Interviewer: We start from a 114-residue nanobody against a DUF3224 domain-containing protein from Hyphomicrobiales.

The target sequence is: MTLYRYHLEFDGKVSPQDDMGEQMGIEAEAKVGPGFDAAIGAEGTTAKFACLVMNDMDGSFTLQGEVTLAGGTLAVSTYRPSSLEESPDTTIQHGTAECRIDSGTGSFSGASGIVTFNFTVDEDARFTDLQTGLIFIG

The starting nanobody is: DVQLQESGGGLVQAGGSLRLSCAASGSLYDMLAVGWWRQAPGKEREFVARIIGKRIKFLADSVKGRFTISIDSAENTLALQMNRLKPEDTAVYYCFAYRGTEYWGQGTQVTVSS

Backbone model:
Amino acid sequence: MTLYRYHLEFDGKVSPQDDMGEQMGIEAEAKVGPGFDAAIGAEGTTAKFACLVMNDMDGSFTLQGEVTLAGGTLAVSTYRPSSLEESPDTTIQHGTAECRIDSGTGSFSGASGIVTFNFTVDEDARFTDLQTGLIFIG
Amino acid sequence: DVQLQESGGGLVQAGGSLRLSCAASGSLYDMLAVGWWRQAPGKEREFVARIIGKRIKFLADSVKGRFTISIDSAENTLALQMNRLKPEDTAVYYCFAYRGTEYWGQGTQVTVSS
Repeated sequence: MTLYRYHLEFDGKVSPQDDMGEQMGIEAEAKVGPGFDAAIGAEGTTAKFACLVMNDMDGSFTLQGEVTLAGGTLAVSTYRPSSLEESPDTTIQHGTAECRIDSGTGSFSGASGIVTFNFTVDEDARFTDLQTGLIFIG
Repeated sequence: DVQLQESGGGLVQAGGSLRLSCAASGSLYDMLAVGWWRQAPGKEREFVARIIGKRIKFLADSVKGRFTISIDSAENTLALQMNRLKPEDTAVYYCFAYRGTEYWGQGTQVTVSS
């Protein structure tokens, strides 16, 4: 069994996918730092994250998305309710999400594991996420 | 049932400014989306500006840089600051809120003369 680990800071934007904001899209990128396995990426390579967010009326949301790393992609989805809350800075909302790895491609074929999000969204729809992943193969 | 009431419309010369306000009988803070739409004579209602998820602001391309949207939580009012107004901004402006049900105001007329 192989275990890959990553922690990356993604930066991107949130956009509404319908008039009411029940469905929101996120597209973001991160630069890979030093010290990760080649499957995560060499230093300076770009990782990508894209997802669809479904907001519920109670302030919770679910997420289905994809992380693109040097060695392949990971399909991820929330397996627990997640929320977006006011932060102490009234121009910023923050939240967390916990996703399972549903599948992977390339080096991540047969992957399972967890991806977690610790993120902010500001008034200009800027998304910033301290994302961590534990990727199990085999 | 939430009731919305717009105010602040009127006649203004091109290049001028207006501030629209929307008072609500229920909490705007608890809505998934709040915002402003407008309808010119003979045209379909079109999006102007909205706030989604309490803080995230979106404006139509035609008004970016000229219009600003905000919520005053203490007064429970939604505002639209309209600067550098153009004749094509002439319309009835509607306050809007959504939380599984759509709530609309009755509208306020904005007329921009050339």

How does it sit on the target?

Designer: Every structure here is a model, and each gain, loss or tie is a computed estimate rather than a measurement. Numbering runs sequentially along each chain, with no antibody scheme.

The nanobody's CDR2 lies against the target's strands: Ile52 and Phe58 cover target Pro16 and Met24, while Arg55 and Lys57 form salt bridges with target Glu86 and Glu123. The binder's Ala33, Phe96, Tyr98 and Glu102 gather around Met20 in a target loop. Its Leu32 and Tyr98 also reach target Glu22 and Met57.

Interviewer: The starting design is our reference. What happens in the first trial, Y29R+K54H+Y98T?

Designer: Computed binding goes down sharply, and the model cannot place the nanobody with confidence. In the reference, binder Tyr29 and Lys54 only graze the target, whereas Tyr98 rests against target Met20, Glu22 and Met57 and hydrogen bonds to Glu22. A short threonine would struggle to span that site, which makes it a suspect, but this trial cannot separate the three changes.

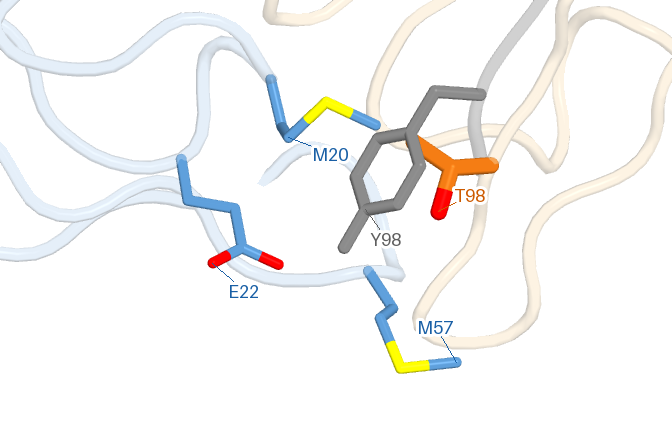
Y98T near target Met20, Glu22 and Met57, with the old side chain in gray, the new one in orange and target residues in blue. Throughout, dashed lines are the polar contacts of just the one model drawn; the discussion ignores those that don't recur across predictions.

Interviewer: What about L32I, in CDR1?

Designer: It is predicted to diminish binding. Leucine touches target Glu22, Asn55 and Met57, while isoleucine keeps only Met57, although binder Phe58 picks up target Ser15. Isoleucine branches closer to the backbone, so shape probably matters here as well as hydrophobicity.

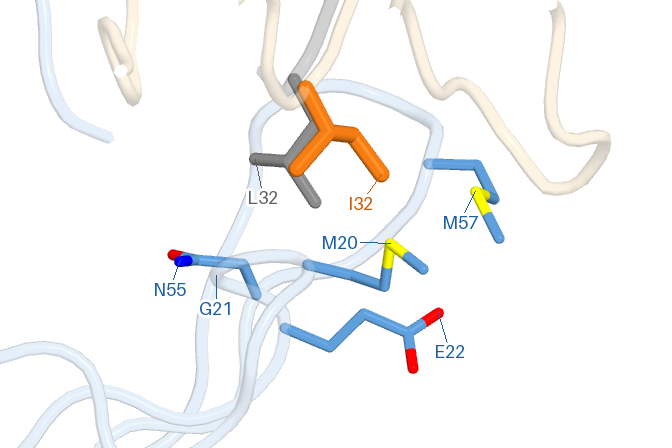
L32I among target Glu22, Asn55 and Met57.

Interviewer: And R99I, in CDR3?

Designer: Computed binding stays about level. Arginine's hydrogen bond to the backbone of target Met57 gives way to nonpolar contact with the same residue, and binder Leu32 loses touch with it. The exchanges may roughly cancel. The reference keeps Arg99.

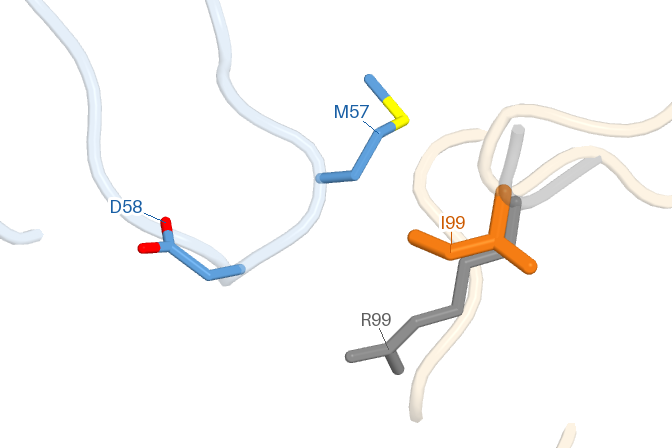
R99I beside target Met57 and Asp58.

Interviewer: How does F96L fare?

Designer: The modelled interaction gets stronger, and this design becomes the reference. Both phenylalanine and leucine lie against target Met20, so the contacts do not explain the gain. A smaller, more flexible side chain may simply fit better around the methionine.

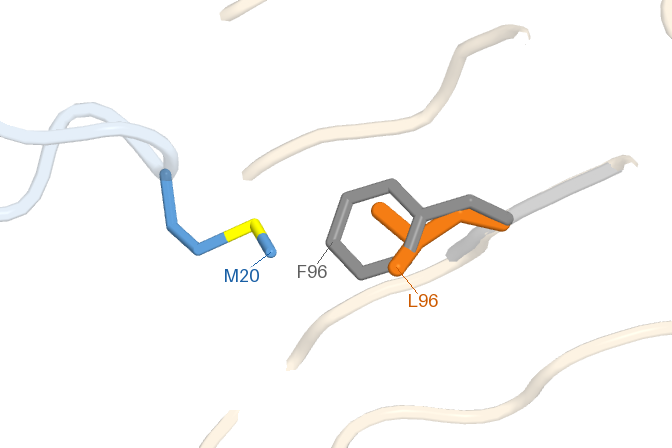
F96L next to target Met20.

Interviewer: With Leu96 in place, what does R50N+R99Y+G100T do?

Designer: It is inferior by the score. Binder Arg50 covers target Pro16 and Asp19 and hydrogen bonds to the Asp19 backbone, but asparagine only brushes Asp19. Tyr99 preserves arginine's contacts with target Met57, and Thr100 settles against that methionine, while binder Leu32 and Tyr98 lose it. Either set of losses could be responsible. The reference stands.

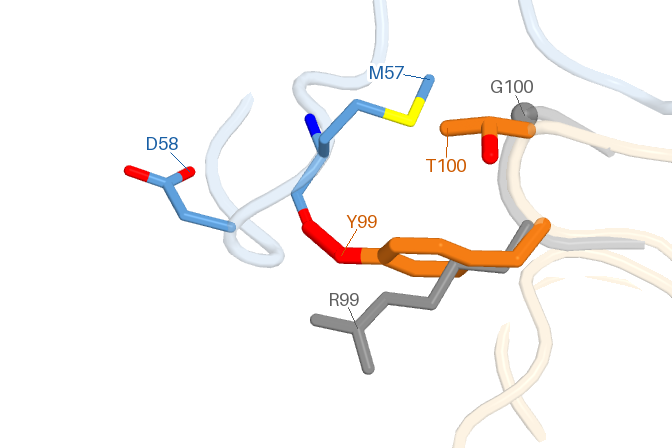
R99Y and G100T beside target Met57 and Asp58.

Interviewer: What comes of Y29S+G53A+Y98I?

Designer: That is computed to be strongly unfavorable, with no reliable placement of the nanobody. In this reference, binder Tyr29 hydrogen bonds to target Glu86, Gly53 makes a backbone hydrogen bond to target Gln93, and Tyr98 spans its three partners. Serine is much shorter than tyrosine, and isoleucine has neither ring nor hydroxyl, so more than one change could contribute.

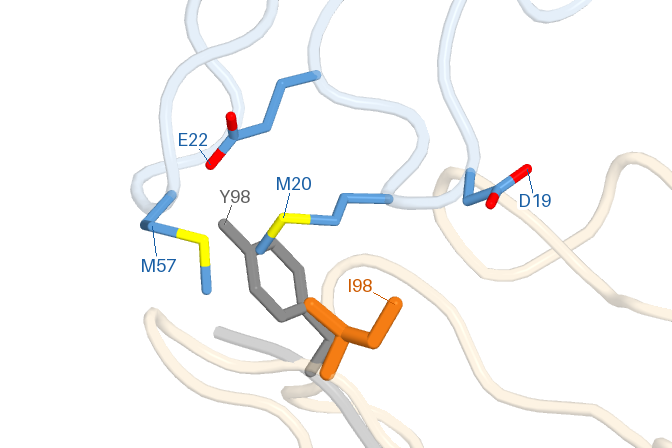
Y98I near target Asp19, Met20, Glu22 and Met57.

Interviewer: And L32I+K57S+G100S?

Designer: The modelled interaction gets much weaker, and again no trustworthy pose emerges. L32I is already unfavorable alone. Serine at 57 cannot reproduce lysine's salt bridge with target Glu123, and serine at 100 replaces a glycine that only skims target Met57. How the loss divides among them is unclear.

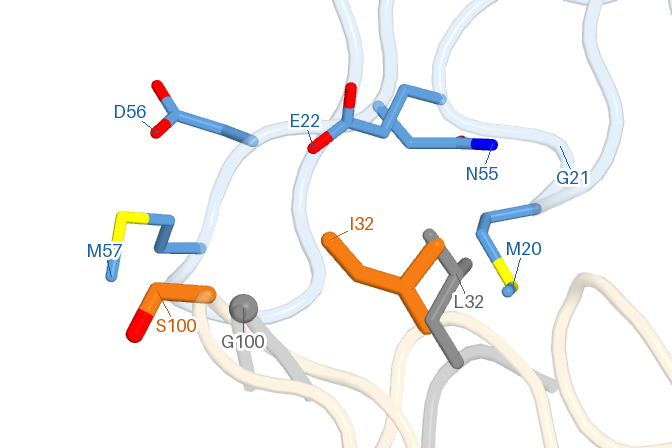
L32I and G100S near target Glu22, Asn55 and Met57.

Interviewer: The next trial stays within CDR2: R50H+G53L+R55S.

Designer: This combination is predicted to boost binding, so all three changes enter the reference. Leu53 keeps the backbone hydrogen bond to target Gln93 and adds contact with target Asn55 and Leu84, which glycine has no side chain to reach. His50 retains the hydrogen bond to the backbone of target Asp19, with less packing than arginine.

Ser55 gives up both the salt bridge to target Glu86 and the hydrogen bond to the Thr90 backbone, and binder Tyr98 slips off target Met57. Filling the space at 53 plausibly outweighs those losses, though no change is isolated.

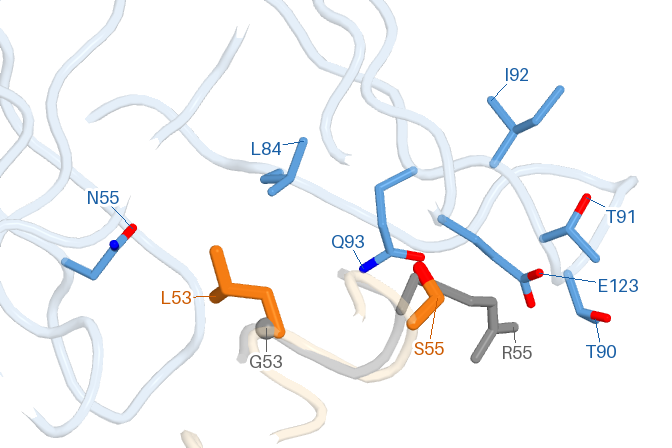
R55S and G53L near target Asn55, Leu84, Thr90 and Gln93.

Interviewer: What does K57S do alone on that reference?

Designer: Computed binding goes down, so Lys57 stays. Both residues make the same backbone-to-backbone hydrogen bond with target Glu123, and the contacts offer no explanation. Lysine's positive charge may help near that glutamate even without a steady salt bridge.

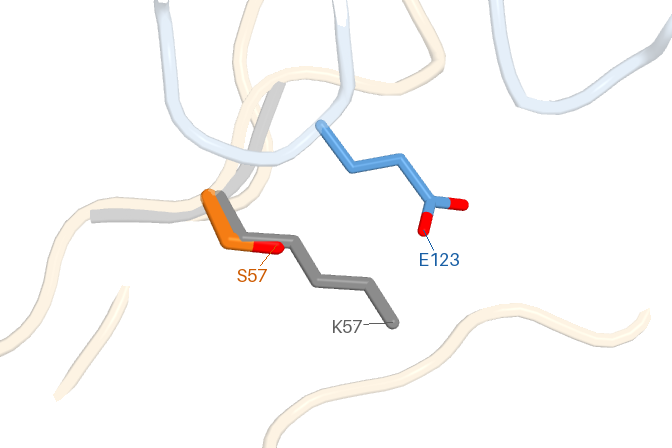
K57S opposite target Glu123.

Interviewer: How about L53K+S55R?

Designer: It is superior by the score and becomes the reference. Lys53 keeps leucine's contacts with target Asn55, Leu84 and Gln93, and adds hydrogen bonds to Asn55 and the backbone of target Gly59. Lysine seems suited to this spot because its carbon chain can pack while its tip donates hydrogen bonds.

The restored Arg55 recovers the salt bridge to target Glu86, the hydrogen bond to the Thr90 backbone and close contact with Gln93. Elsewhere, binder Leu32 gains target Asn55, and binder Phe58 gains target Val14 and Ser15. The two changes share the credit.

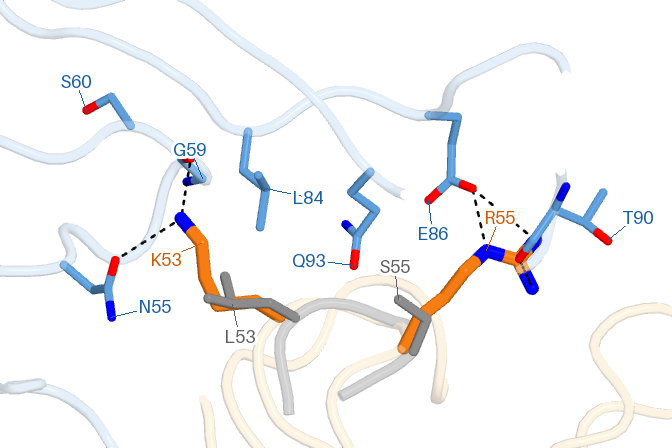
L53K and S55R among target Asn55, Gly59, Leu84, Glu86, Thr90 and Gln93.

Interviewer: What is the result for K54L+R55K+Y98F?

Designer: It is predicted to diminish binding greatly. Leu54 makes no lasting contact, though the lysine there makes little anyway. Lys55 keeps the salt bridge and backbone hydrogen bond, but packs less against target Glu86 and Thr90. Phe98 touches the same three target residues as tyrosine, without the hydroxyl that bonds to Glu22.

Binder Tyr29 also loses its hydrogen bond to target Glu86, and Lys53 its packing on target Asn55, while His50 gains target Met20. The missing hydrogen bonds may matter, but I cannot blame one change.

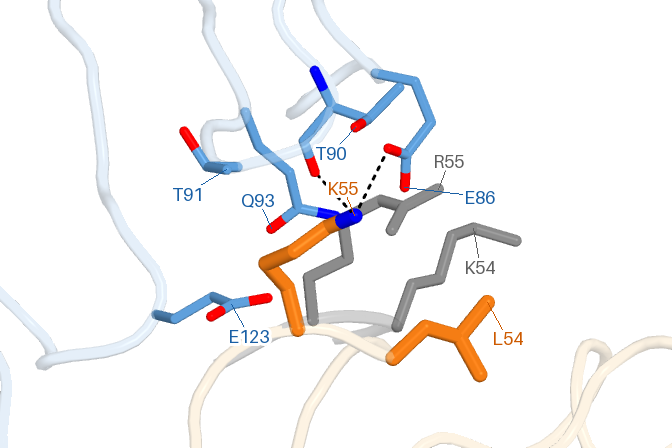
R55K and K54L near target Glu86, Thr90, Gln93 and Glu123.

Interviewer: And K53Y?

Designer: The modelled interaction gets weaker, and Lys53 remains. Tyrosine still fills the site and hydrogen bonds to target Gly59 and Gln93, even adding a bond to the Leu84 backbone. It loses the hydrogen bond to target Asn55, along with the positive charge. Those features, or lysine's flexibility, may be worth more than the added contacts.

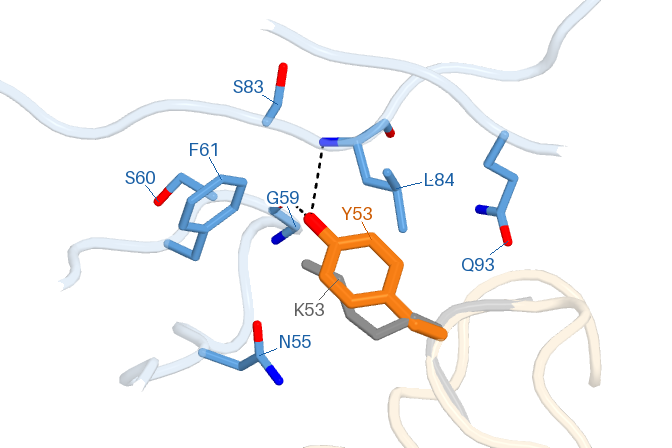
K53Y among target Asn55, Gly59, Leu84 and Gln93.

Interviewer: Back in CDR3, what about L96Y+Y98T?

Designer: The pair is computed to be highly unfavorable, leaving no dependable pose. Both positions normally meet target Met20. Tyrosine adds bulk at 96, where leucine outperforms phenylalanine, while threonine removes the ring and its reach at 98. Either could disturb the fit.

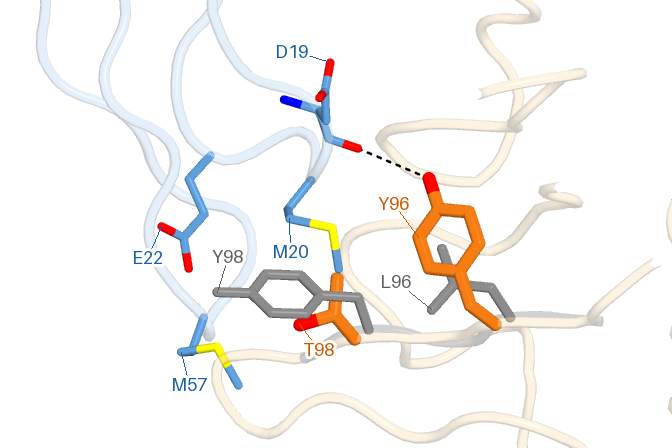
Y98T and L96Y near target Asp19, Met20, Glu22 and Met57.

Interviewer: What does Y98L do by itself?

Designer: Computed binding drops steeply, and the model finds no convincing pose. Here the loss belongs to position 98 alone. Leucine is hydrophobic, but it lacks tyrosine's flat face for target Met20 and Met57 and its hydroxyl for target Glu22. Hydrophobicity alone appears insufficient.

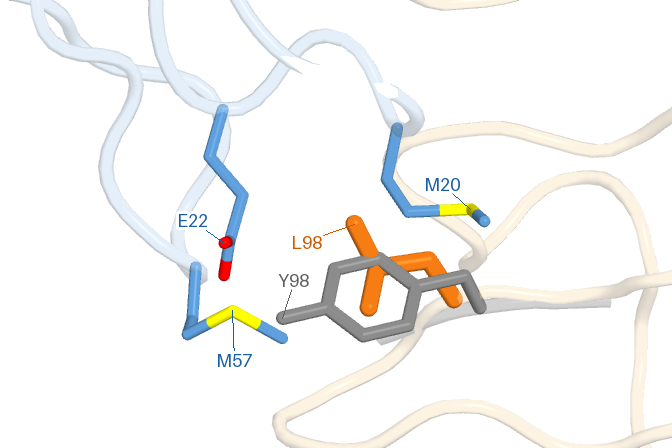
Y98L near target Met20, Glu22 and Met57.

Interviewer: How does L32E+F58I turn out?

Designer: It is far inferior by the score, and the nanobody's position becomes uncertain. Glutamate at 32 would put a negative charge where leucine touches target Glu22. Isoleucine at 58 replaces a ring that covers target Val14, Ser15, Pro16, Met24 and Ala125. Charge repulsion and lost coverage are both plausible causes.

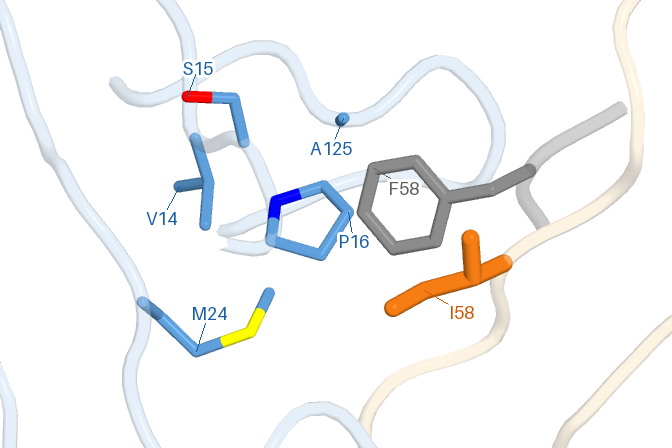
F58I near target Val14, Ser15, Pro16, Met24 and Ala125.

Interviewer: And Y98E?

Designer: The modelled interaction gets far weaker. Glutamate still touches target Met20, but loses Met57 and the hydrogen bond to Glu22, and binder Leu32 loses target Met57 too. The new carboxylate sits close to that of target Glu22, so repulsion probably adds to the cost of removing the ring.

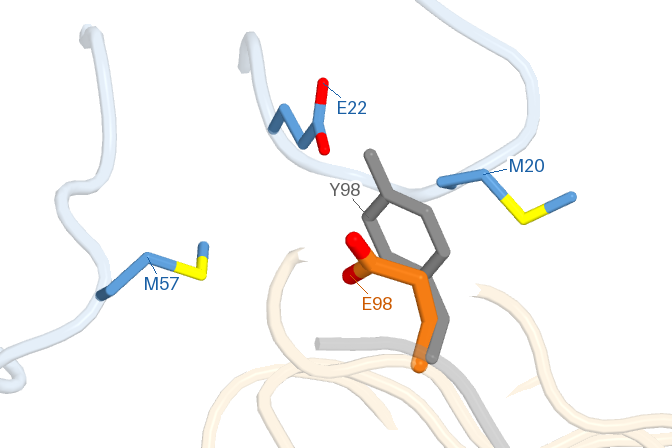
Y98E beside target Met20, Glu22 and Met57.

Interviewer: What happens with Y29L+F58Y+L96P?

Designer: The set is predicted to diminish binding, so the reference is unchanged. Tyr58 keeps all of phenylalanine's contacts and adds a hydrogen bond to the backbone of target Val14. However, Leu29 loses the hydrogen bond to target Glu86, and Pro96 scarcely reaches target Met20. Proline may also distort the binder's backbone. These losses could mask a benefit from Tyr58, but that remains untested.

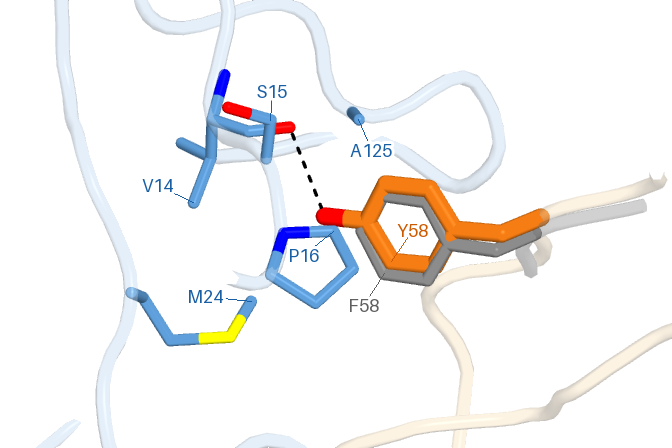
F58Y against target Val14, Ser15, Pro16, Met24 and Ala125.

Interviewer: Which design comes out best overall?

Designer: The one carrying R50H+G53K+F96L relative to the start, with Arg55 changed and then restored. Its predicted binding is far stronger than the starting design's, and its interface is modelled with confidence.

Its sequence is: DVQLQESGGGLVQAGGSLRLSCAASGSLYDMLAVGWWRQAPGKEREFVAHIIKKRIKFLADSVKGRFTISIDSAENTLALQMNRLKPEDTAVYYCLAYRGTEYWGQGTQVTVSS

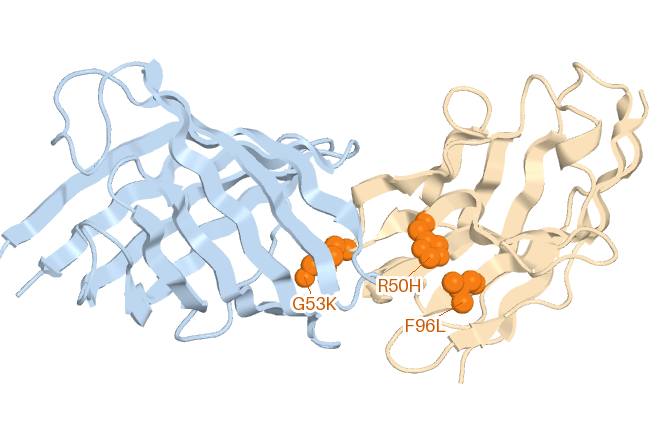
The whole final complex, with the target in pale blue, the binder in pale orange and the side chains that differ from the start as orange spheres.

Interviewer: So what does this target want from a binder?

Designer: Around target Met20, Glu22 and Met57, the predictions favor tyrosine at binder position 98, offering both a ring and a hydrogen bond donor. Every design that replaces it fares far worse, although only leucine and glutamate are tested alone. Beside it, they favor leucine over isoleucine at 32 and over phenylalanine at 96. Position 99 appears more tolerant.

In CDR2, they favor lysine at 53, packing against target Leu84 and hydrogen bonding to target Asn55 and Gly59, and lysine over serine at 57, near target Glu123. The best model also has Arg55 and Tyr29 engaging target Glu86, His50 bonding to the backbone of target Asp19, and an aromatic ring at 58 over target Pro16 and Met24, though that evidence comes from combined changes.

The predictions argue against negative charge near target Glu22, against losing the ring at 98, and against assuming that extra contacts or a chemically similar side chain will improve the fit.